Substitutions in a nanobody designed against a Quercus suber pentatricopeptide repeat-containing protein

Target sequence (possibly a single domain of the protein): MVVKTFLGIHCACVHGGLVSEGKEYFRRMSEEFGITPLIQHHGCMVDLFGRAGLIQEARNLVNSMPMDPDVPVWGALLSGSRMHGNIETREIALIEN

Starting nanobody (VHH) sequence: EVQLVESGGGQVETGGSLRLSCQASGSTSDILLLAWFRQRPGKEREFVATINTFLETITYGSSVKGRFTISRDNAKSTVYLQMNSLKPEDTAVYYCYARVNLRRSWGQGTQVTVSS

Modelled complex:
Amino acid sequence: MVVKTFLGIHCACVHGGLVSEGKEYFRRMSEEFGITPLIQHHGCMVDLFGRAGLIQEARNLVNSMPMDPDVPVWGALLSGSRMHGNIETREIALIEN
Amino acid sequence: EVQLVESGGGQVETGGSLRLSCQASGSTSDILLLAWFRQRPGKEREFVATINTFLETITYGSSVKGRFTISRDNAKSTVYLQMNSLKPEDTAVYYCYARVNLRRSWGQGTQVTVSS
Repeated sequence: MVVKTFLGIHCACVHGGLVSEGKEYFRRMSEEFGITPLIQHHGCMVDLFGRAGLIQEARNLVNSMPMDPDVPVWGALLSGSRMHGNIETREIALIEN
Repeated sequence: EVQLVESGGGQVETGGSLRLSCQASGSTSDILLLAWFRQRPGKEREFVATINTFLETITYGSSVKGRFTISRDNAKSTVYLQMNSLKPEDTAVYYCYARVNLRRSWGQGTQVTVSS
């Protein structure tokens, strides 16, 4: 229940552009609730930051993943970098995808 | 690029303790996460612990929570894994992991053997 609840919360943050809230809920999930983030939680965070134009922060999120990004994660980074003109990040995401 | 070197592995009896070290070199100021993984005999590599300085979190795998502690010494670009109350099931090759500039780096691994 709590794991799925956090996934729903992060998806809602994506739709609302709620960057600071999404980051705080991610921290609380791990530190306060002891939940190990799933790749889907990481993907939502990358998508959230990418859509907000925070491309370097989205790169930082990928660099801070303890597992290999999957296609949806690379896709989220690619989409954000293309939207906001970050050519270097786009090229790396395509190569790694 | 970053290079990662693990140390501190060895053989220990059940209930014992070991402290693993992961020393990073190269572009260490770009490291936002250092993680420990392990590969047990006949098993896939599995997550053990991580310290994430971008999201400000520390996370443990369920099988090691309460027994293992990850810590960082920023002055030496070193991350430690303190392993207490070791069990034969903890026998594995332990790997240090980071991703810098979207590219992953693994250390060479250090063997931990817990005898019954």

The site comprised helical residues of the target, including F26, R27, S30, E31, R59–S64, W74, L77 and I92, and the loop segments G34–P37 and M65–P69. Both chains are numbered sequentially, without an antibody numbering scheme. All structures and binding effects described here were computed, and none was measured.

In the starting design, CDR1 lay against target N60 and S64–P66, while CDR2 reached target F26, L61 and E31. From CDR3, L102 sat among the largely nonpolar side chains of target V62, W74, L77 and I92, and R99 and R104 formed salt bridges with target D68. Each candidate was made from the best design so far and compared with it.

(1) With L32N in CDR1 and V100A and L102F in CDR3, predicted binding was improved. Binder N32 kept the leucine's contact with target N60 and added N63 and S64, polar neighbors that plausibly suit an amide. F102 retained the contacts with target R59, V62, W74, L77 and I92 and the backbone hydrogen bond to N63, against which it now also rested. Position 100 only grazed target N63, before and after. This candidate could not apportion the gain, and all three substitutions were carried forward.

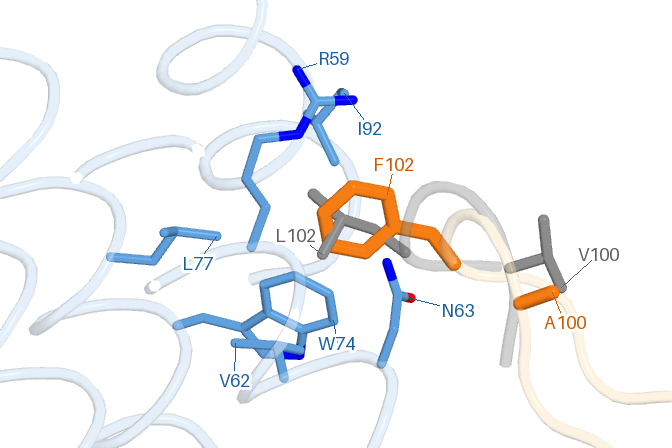
L102F and V100A with target R59, V62, N63, W74, L77 and I92, showing old side chains in gray, new ones in orange and target residues in blue. In every panel, a dashed line is a polar contact in that particular model; some don't hold up in repeat predictions, and the text doesn't count them.

(2) The combination of L33F (CDR1), F54K (CDR2) and F102Q scored far below the best design so far. No reliable binding mode emerged, so the new contacts were unknown. Binder L33 had lain against target S64 and P66, and F54 against E57, N60 and L61. Replacing both phenylalanines with polar residues may have cost nonpolar contact, although the added bulk at 33 could also have contributed.

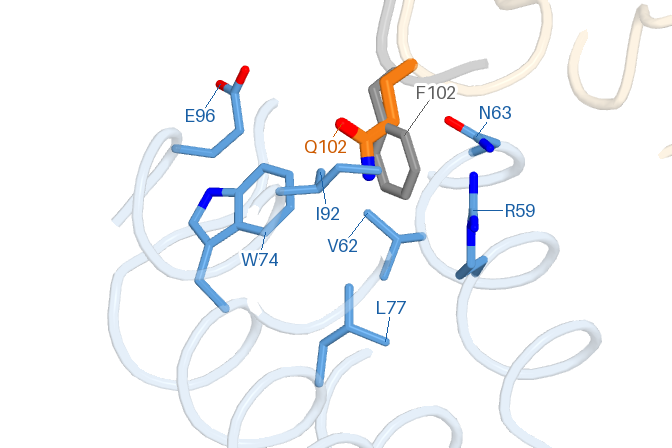
F102Q, superimposed on the earlier design's pose, with target R59, V62, W74, L77 and I92.

(3) L33K, F54L and F102A together were strongly disfavored by the calculation, which could not place the nanobody with confidence. Alanine would leave much of the pocket around target W74 empty, leucine would offer target L61 less surface, and lysine would bring a charge next to target P66. Any of these might have been responsible.

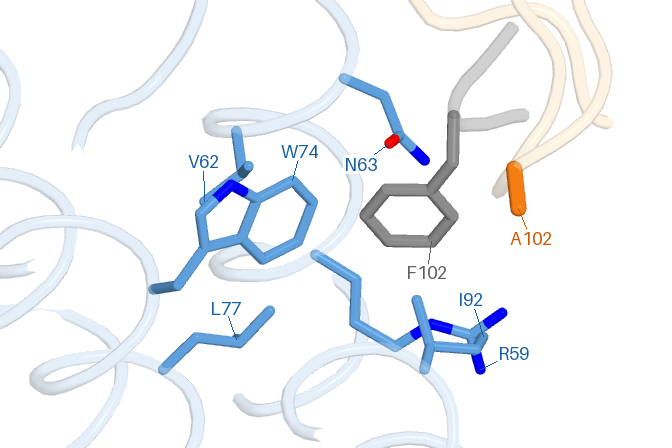
F102A with target R59, V62, W74, L77 and I92.

(4) The single CDR2 substitution T50K was predicted to be highly deleterious. The threonine had made only marginal contact with target P66, and the lysine variant had no well-defined pose. A long, charged side chain probably could not be accommodated so close to the proline ring.

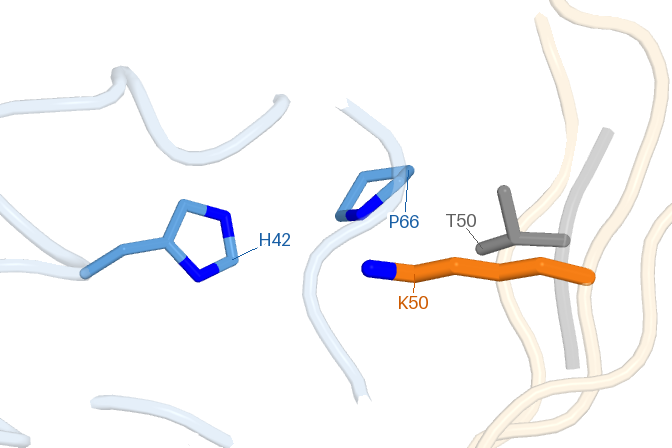
T50K with target H42 and P66.

(5) A candidate carrying L55K, E56D and I58L, all in CDR2, was expected to reduce affinity greatly, and its placement on the target was uncertain. Binder L55 had rested on target F26, M45 and L61, whereas E56 and I58 only brushed target E31. A charge on that hydrophobic patch was the likeliest cause, although it was not tested alone.

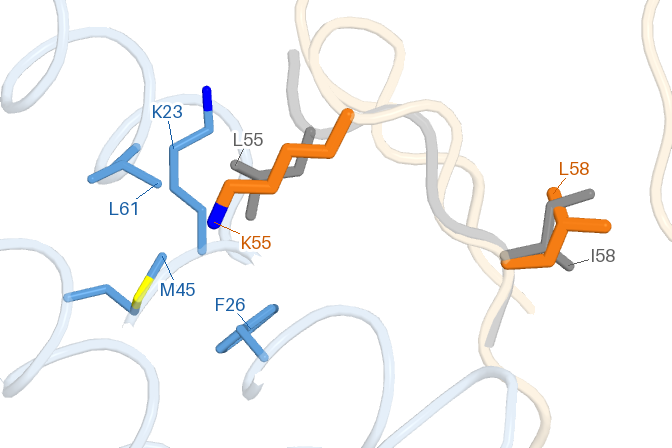
L55K and I58L, overlaid on the earlier design's pose, with target K23, F26, M45 and L61.

(6) When S29D in CDR1 was combined with the reversions N32L and F102L, predicted binding was reduced. Position 29 had no persistent target contact in either form, and L32 touched the same residues as N32. L102, however, lost the pocket contacts and kept only a glancing one with target N63, and binder R99 lost its salt bridge to target D68. New hydrogen bonds to target S30, E31 and N63 apparently did not compensate.

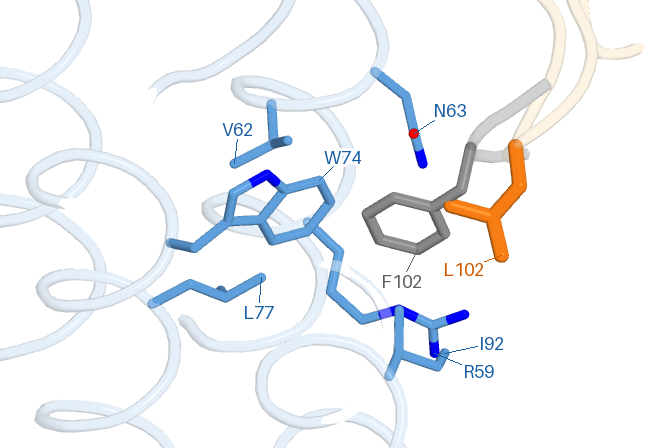
F102L with target R59, V62, N63, W74, L77 and I92.

(7) Introducing E56D, N101T and F102Y gave a candidate that scored far lower, with no dependable model of the complex. Binder E56 had been only lightly in contact with target E31, and N101 with R59 and N63. Tyrosine may have placed a hydroxyl in the nonpolar pocket, but the other substitutions could not be excluded as causes.

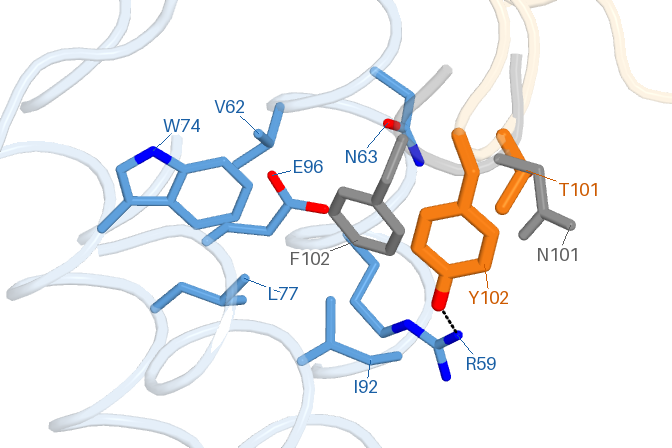
F102Y and N101T with target R59, N63, W74, L77 and I92.

(8) I58T, F102G and R104K were jointly predicted to be very deleterious, and the pose was unresolved. Glycine removed the side chain that had filled the pocket. Lysine preserved the charge at 104 but might not reproduce the arginine's salt bridge to target D68. The effect of the change at 58, beside target E31, could not be separated from these.

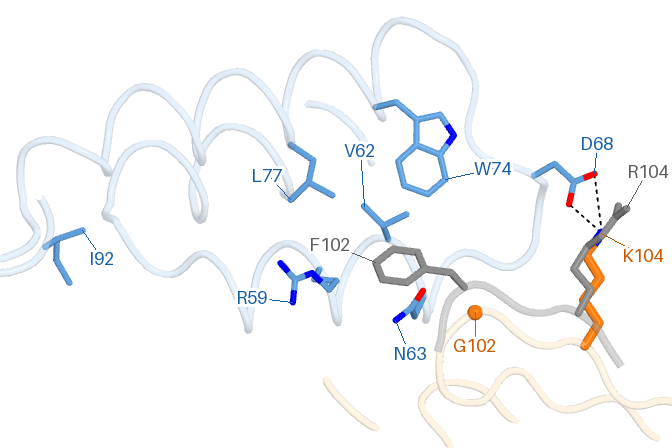
F102G and R104K with target V62, D68, W74, L77 and I92.

(9) The reversion A100V was disfavored by the calculation. Both residues only grazed target N63, so direct contact did not explain the result. Elsewhere, binder N32 lost contact with target N60, and F102 with target L77. Alanine may therefore have helped the neighboring loops to seat, and it was retained.

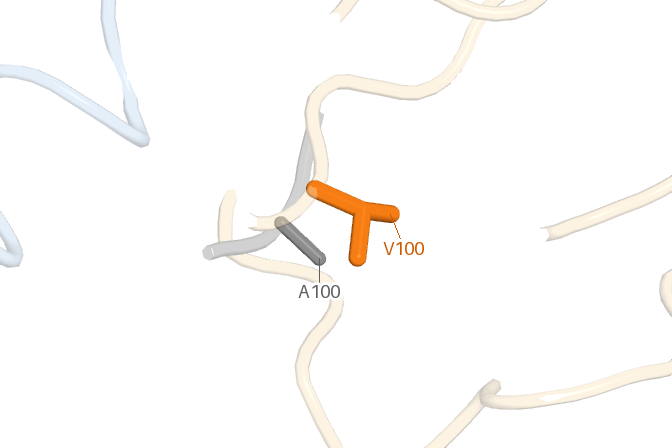
A100V, with no target residue near enough to be drawn.

(10) On its own, I58T was expected to enhance affinity. The isoleucine had scarcely reached target E31, whereas the threonine hydrogen-bonded to it through both backbone and side chain. A small hydroxyl-bearing residue is a natural partner for a carboxylate, which likely explained the gain. This candidate became the best design so far.

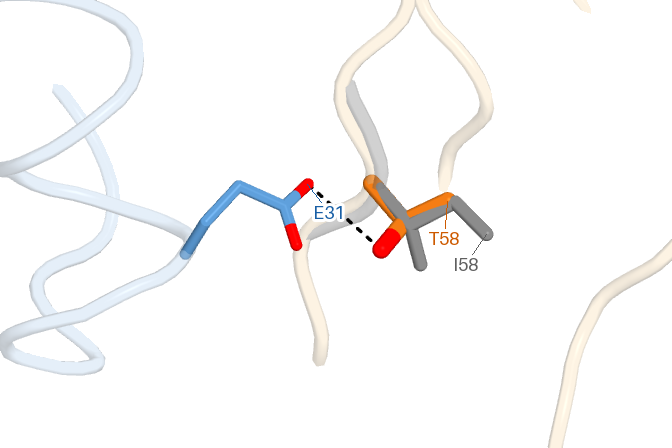
I58T with target E31.

(11) With L33G, R99Y and R104L, predicted binding was sharply reduced, and no credible pose was obtained. Both binder arginines had formed salt bridges with target D68, and R99 had also contacted target N63 and hydrogen-bonded to the backbone of M65. Loss of the charge pairing was a plausible cause, though the simultaneous removal of the L33 side chain prevented a firm assignment.

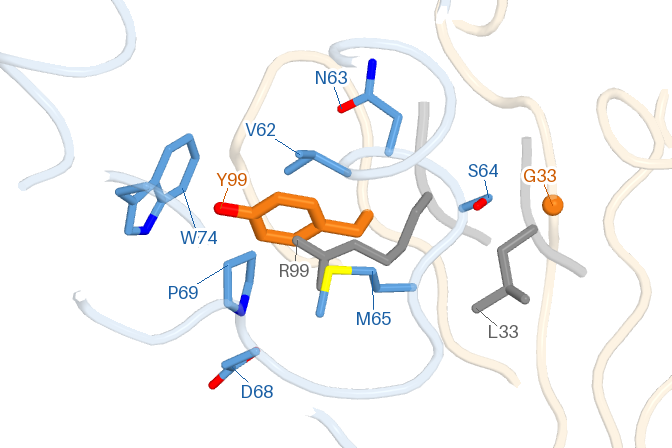
R99Y and L33G with target N63, S64, M65, D68 and P69.

(12) F102L, made alone, scored far below the best design so far. Leucine kept target V62, N63, W74 and I92 and the backbone hydrogen bond, but no longer reached R59 or L77. Binder T58 also lost its side-chain hydrogen bond to target E31, while N101 gained a backbone bond to target N63. In this background the aromatic ring appeared to fill the pocket better, although leucine had reached both lost residues in the starting design.

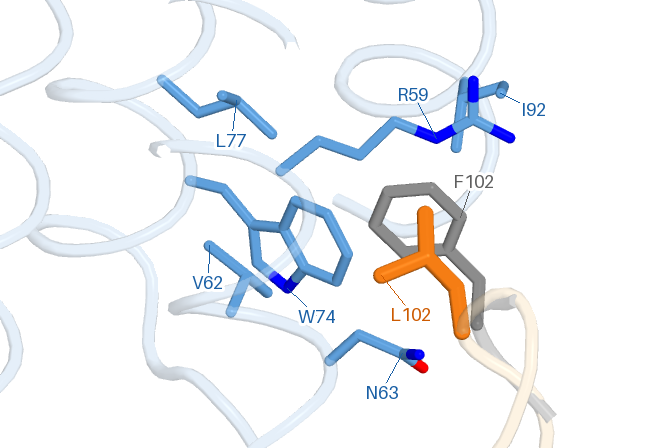
F102L with target R59, V62, N63, W74, L77 and I92.

(13) L33F alone was strongly disfavored by the calculation. The ring added target N63 and M65 to the leucine's contacts with S64 and P66, and binder F47 and F54 also gained contacts. However, binder N32 lost its contacts with target N60, N63 and S64. The extra bulk seemed to displace its neighbor, at a cost that the new contacts did not repay.

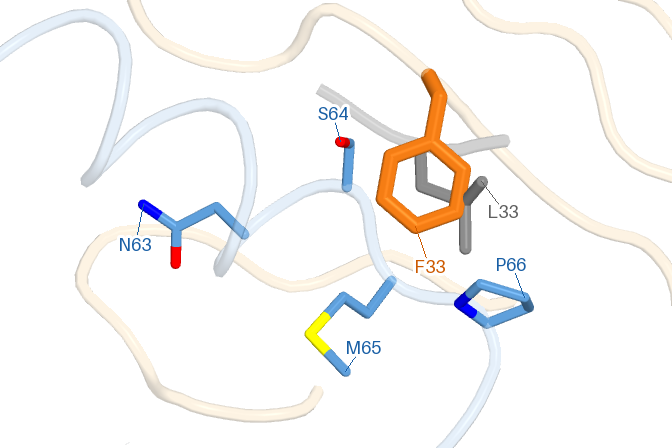
L33F with target N63, S64, M65 and P66.

(14) The CDR2 substitution N52W was expected to reduce affinity severely. Asparagine had hydrogen-bonded to target S64, and with tryptophan the complex could not be modelled reliably. The indole probably both sacrificed that bond and crowded a confined part of the interface.

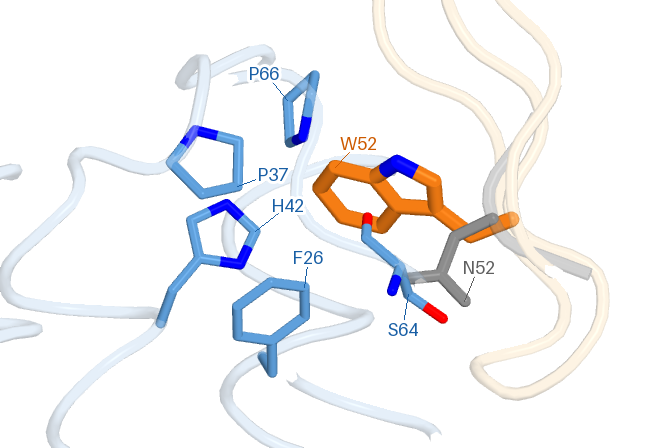
N52W with target F26, P37, H42, S64 and P66.

(15) T58I, F102L and R104Q in combination scored far lower and left the binding mode undetermined. The first two reversed substitutions that the calculation had preferred in candidates 10 and 12. The third removed a positive charge paired with target D68, and its own contribution remained unknown.

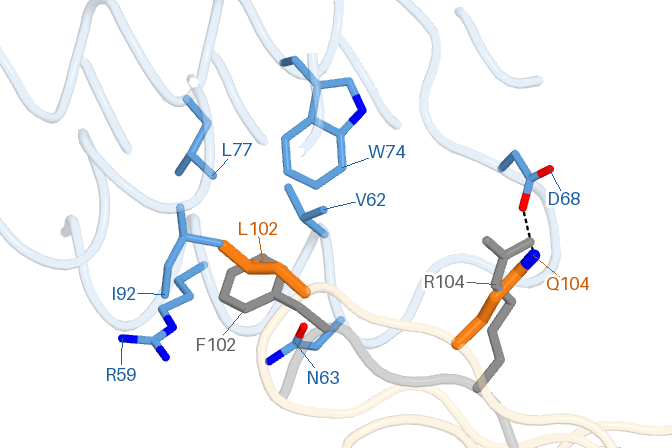
F102L and R104Q with target R59, V62, D68, W74 and L77.

(16) Together, L33G, T53W (CDR2) and F102L were predicted to be beneficial. Glycine gave up the leucine's packing against target S64 and P66, but binder D30 and N32 gained backbone hydrogen bonds to target N63, and A35 met P66. Removing the side chain may thus have let CDR1 settle closer. L102 reached target R59 and L77, unlike in candidate 12, suggesting that its fit depended on the surrounding loops. Position 53 made no steady contact as either residue, so its role was unexplained. All three substitutions were kept, without individual credit, although the design lost the contact of L55 with target M45 and the hydrogen bonds from the T58 side chain to E31 and from K65 to G34.

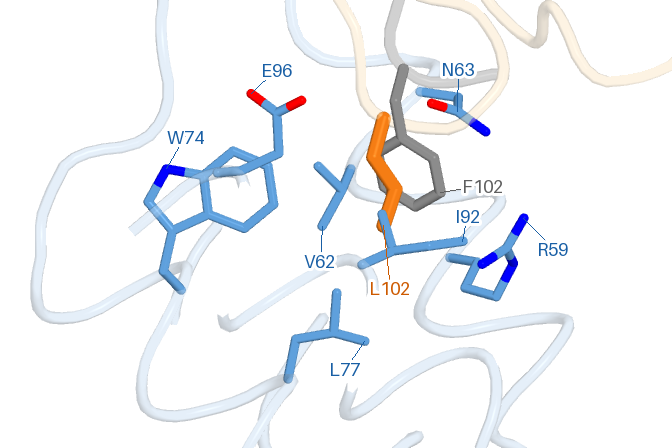
F102L with target R59, V62, N63, W74, L77 and I92.

(17) For F54L, E56Y and L102V, predicted binding was reduced. At 54, leucine kept target N60 and L61 and added S64, but lost F49, E57 and the backbone hydrogen bond to K23. V102 fell short of target R59 and L77, while position 56 remained peripheral to target R27 and E31. The smaller side chains at 54 and 102 probably covered their sites less fully, but their effects were not separated.

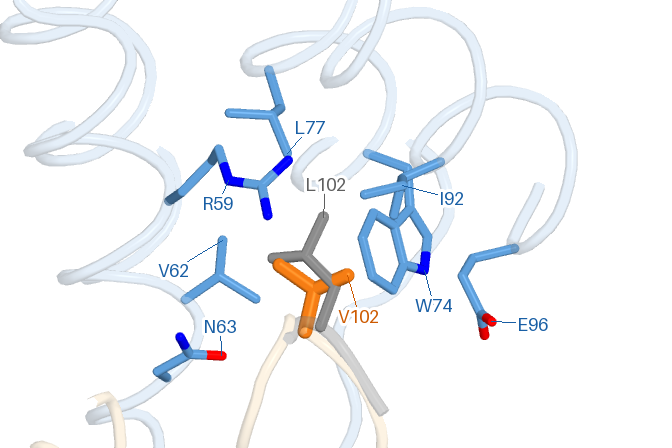
L102V with target R59, V62, W74, L77 and I92.

Candidate 16 was the best design overall. It differed from the start by L32N, L33G, T53W, I58T and V100A, scored far above it, and had a confidently predicted interface.

Final sequence: EVQLVESGGGQVETGGSLRLSCQASGSTSDINGLAWFRQRPGKEREFVATINWFLETTTYGSSVKGRFTISRDNAKSTVYLQMNSLKPEDTAVYYCYARANLRRSWGQGTQVTVSS

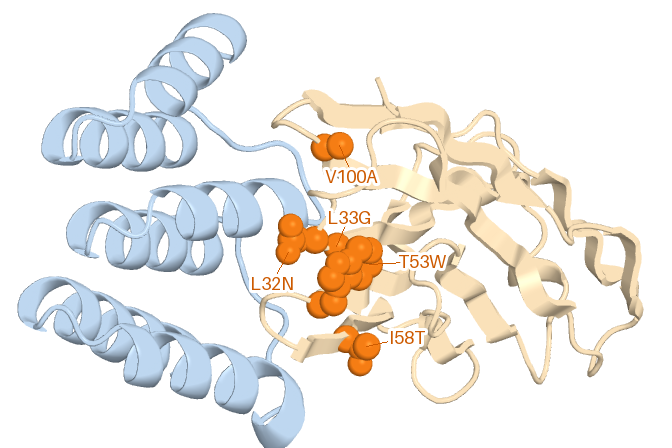
The final complex, with the target in pale blue, the binder in pale orange and side chains that differ from the start as orange spheres.

Overall, the predictions favored a nonpolar residue at binder position 102 that reached across target R59, V62, W74, L77 and I92, whether phenylalanine or, with suitable surrounding loops, leucine. The preferred designs kept F54 and L55 on the patch around target F26 and L61, and R99 and R104 paired with target D68, although these positions were changed only in combinations. In the final model, binder Y97 also engaged target P66–D68, and R103 paired with target E96. Compact polar residues suited the polar contacts: N32 beside target N63, N52 at S64 and T58 at E31. Alanine was preferred to valine at 100, and the best design had glycine at 33. The calculation most clearly disfavored bulky aromatics at 33 and 52 and lysine at 50, and it also disfavored every combination that put a polar or smaller-than-leucine residue at 102.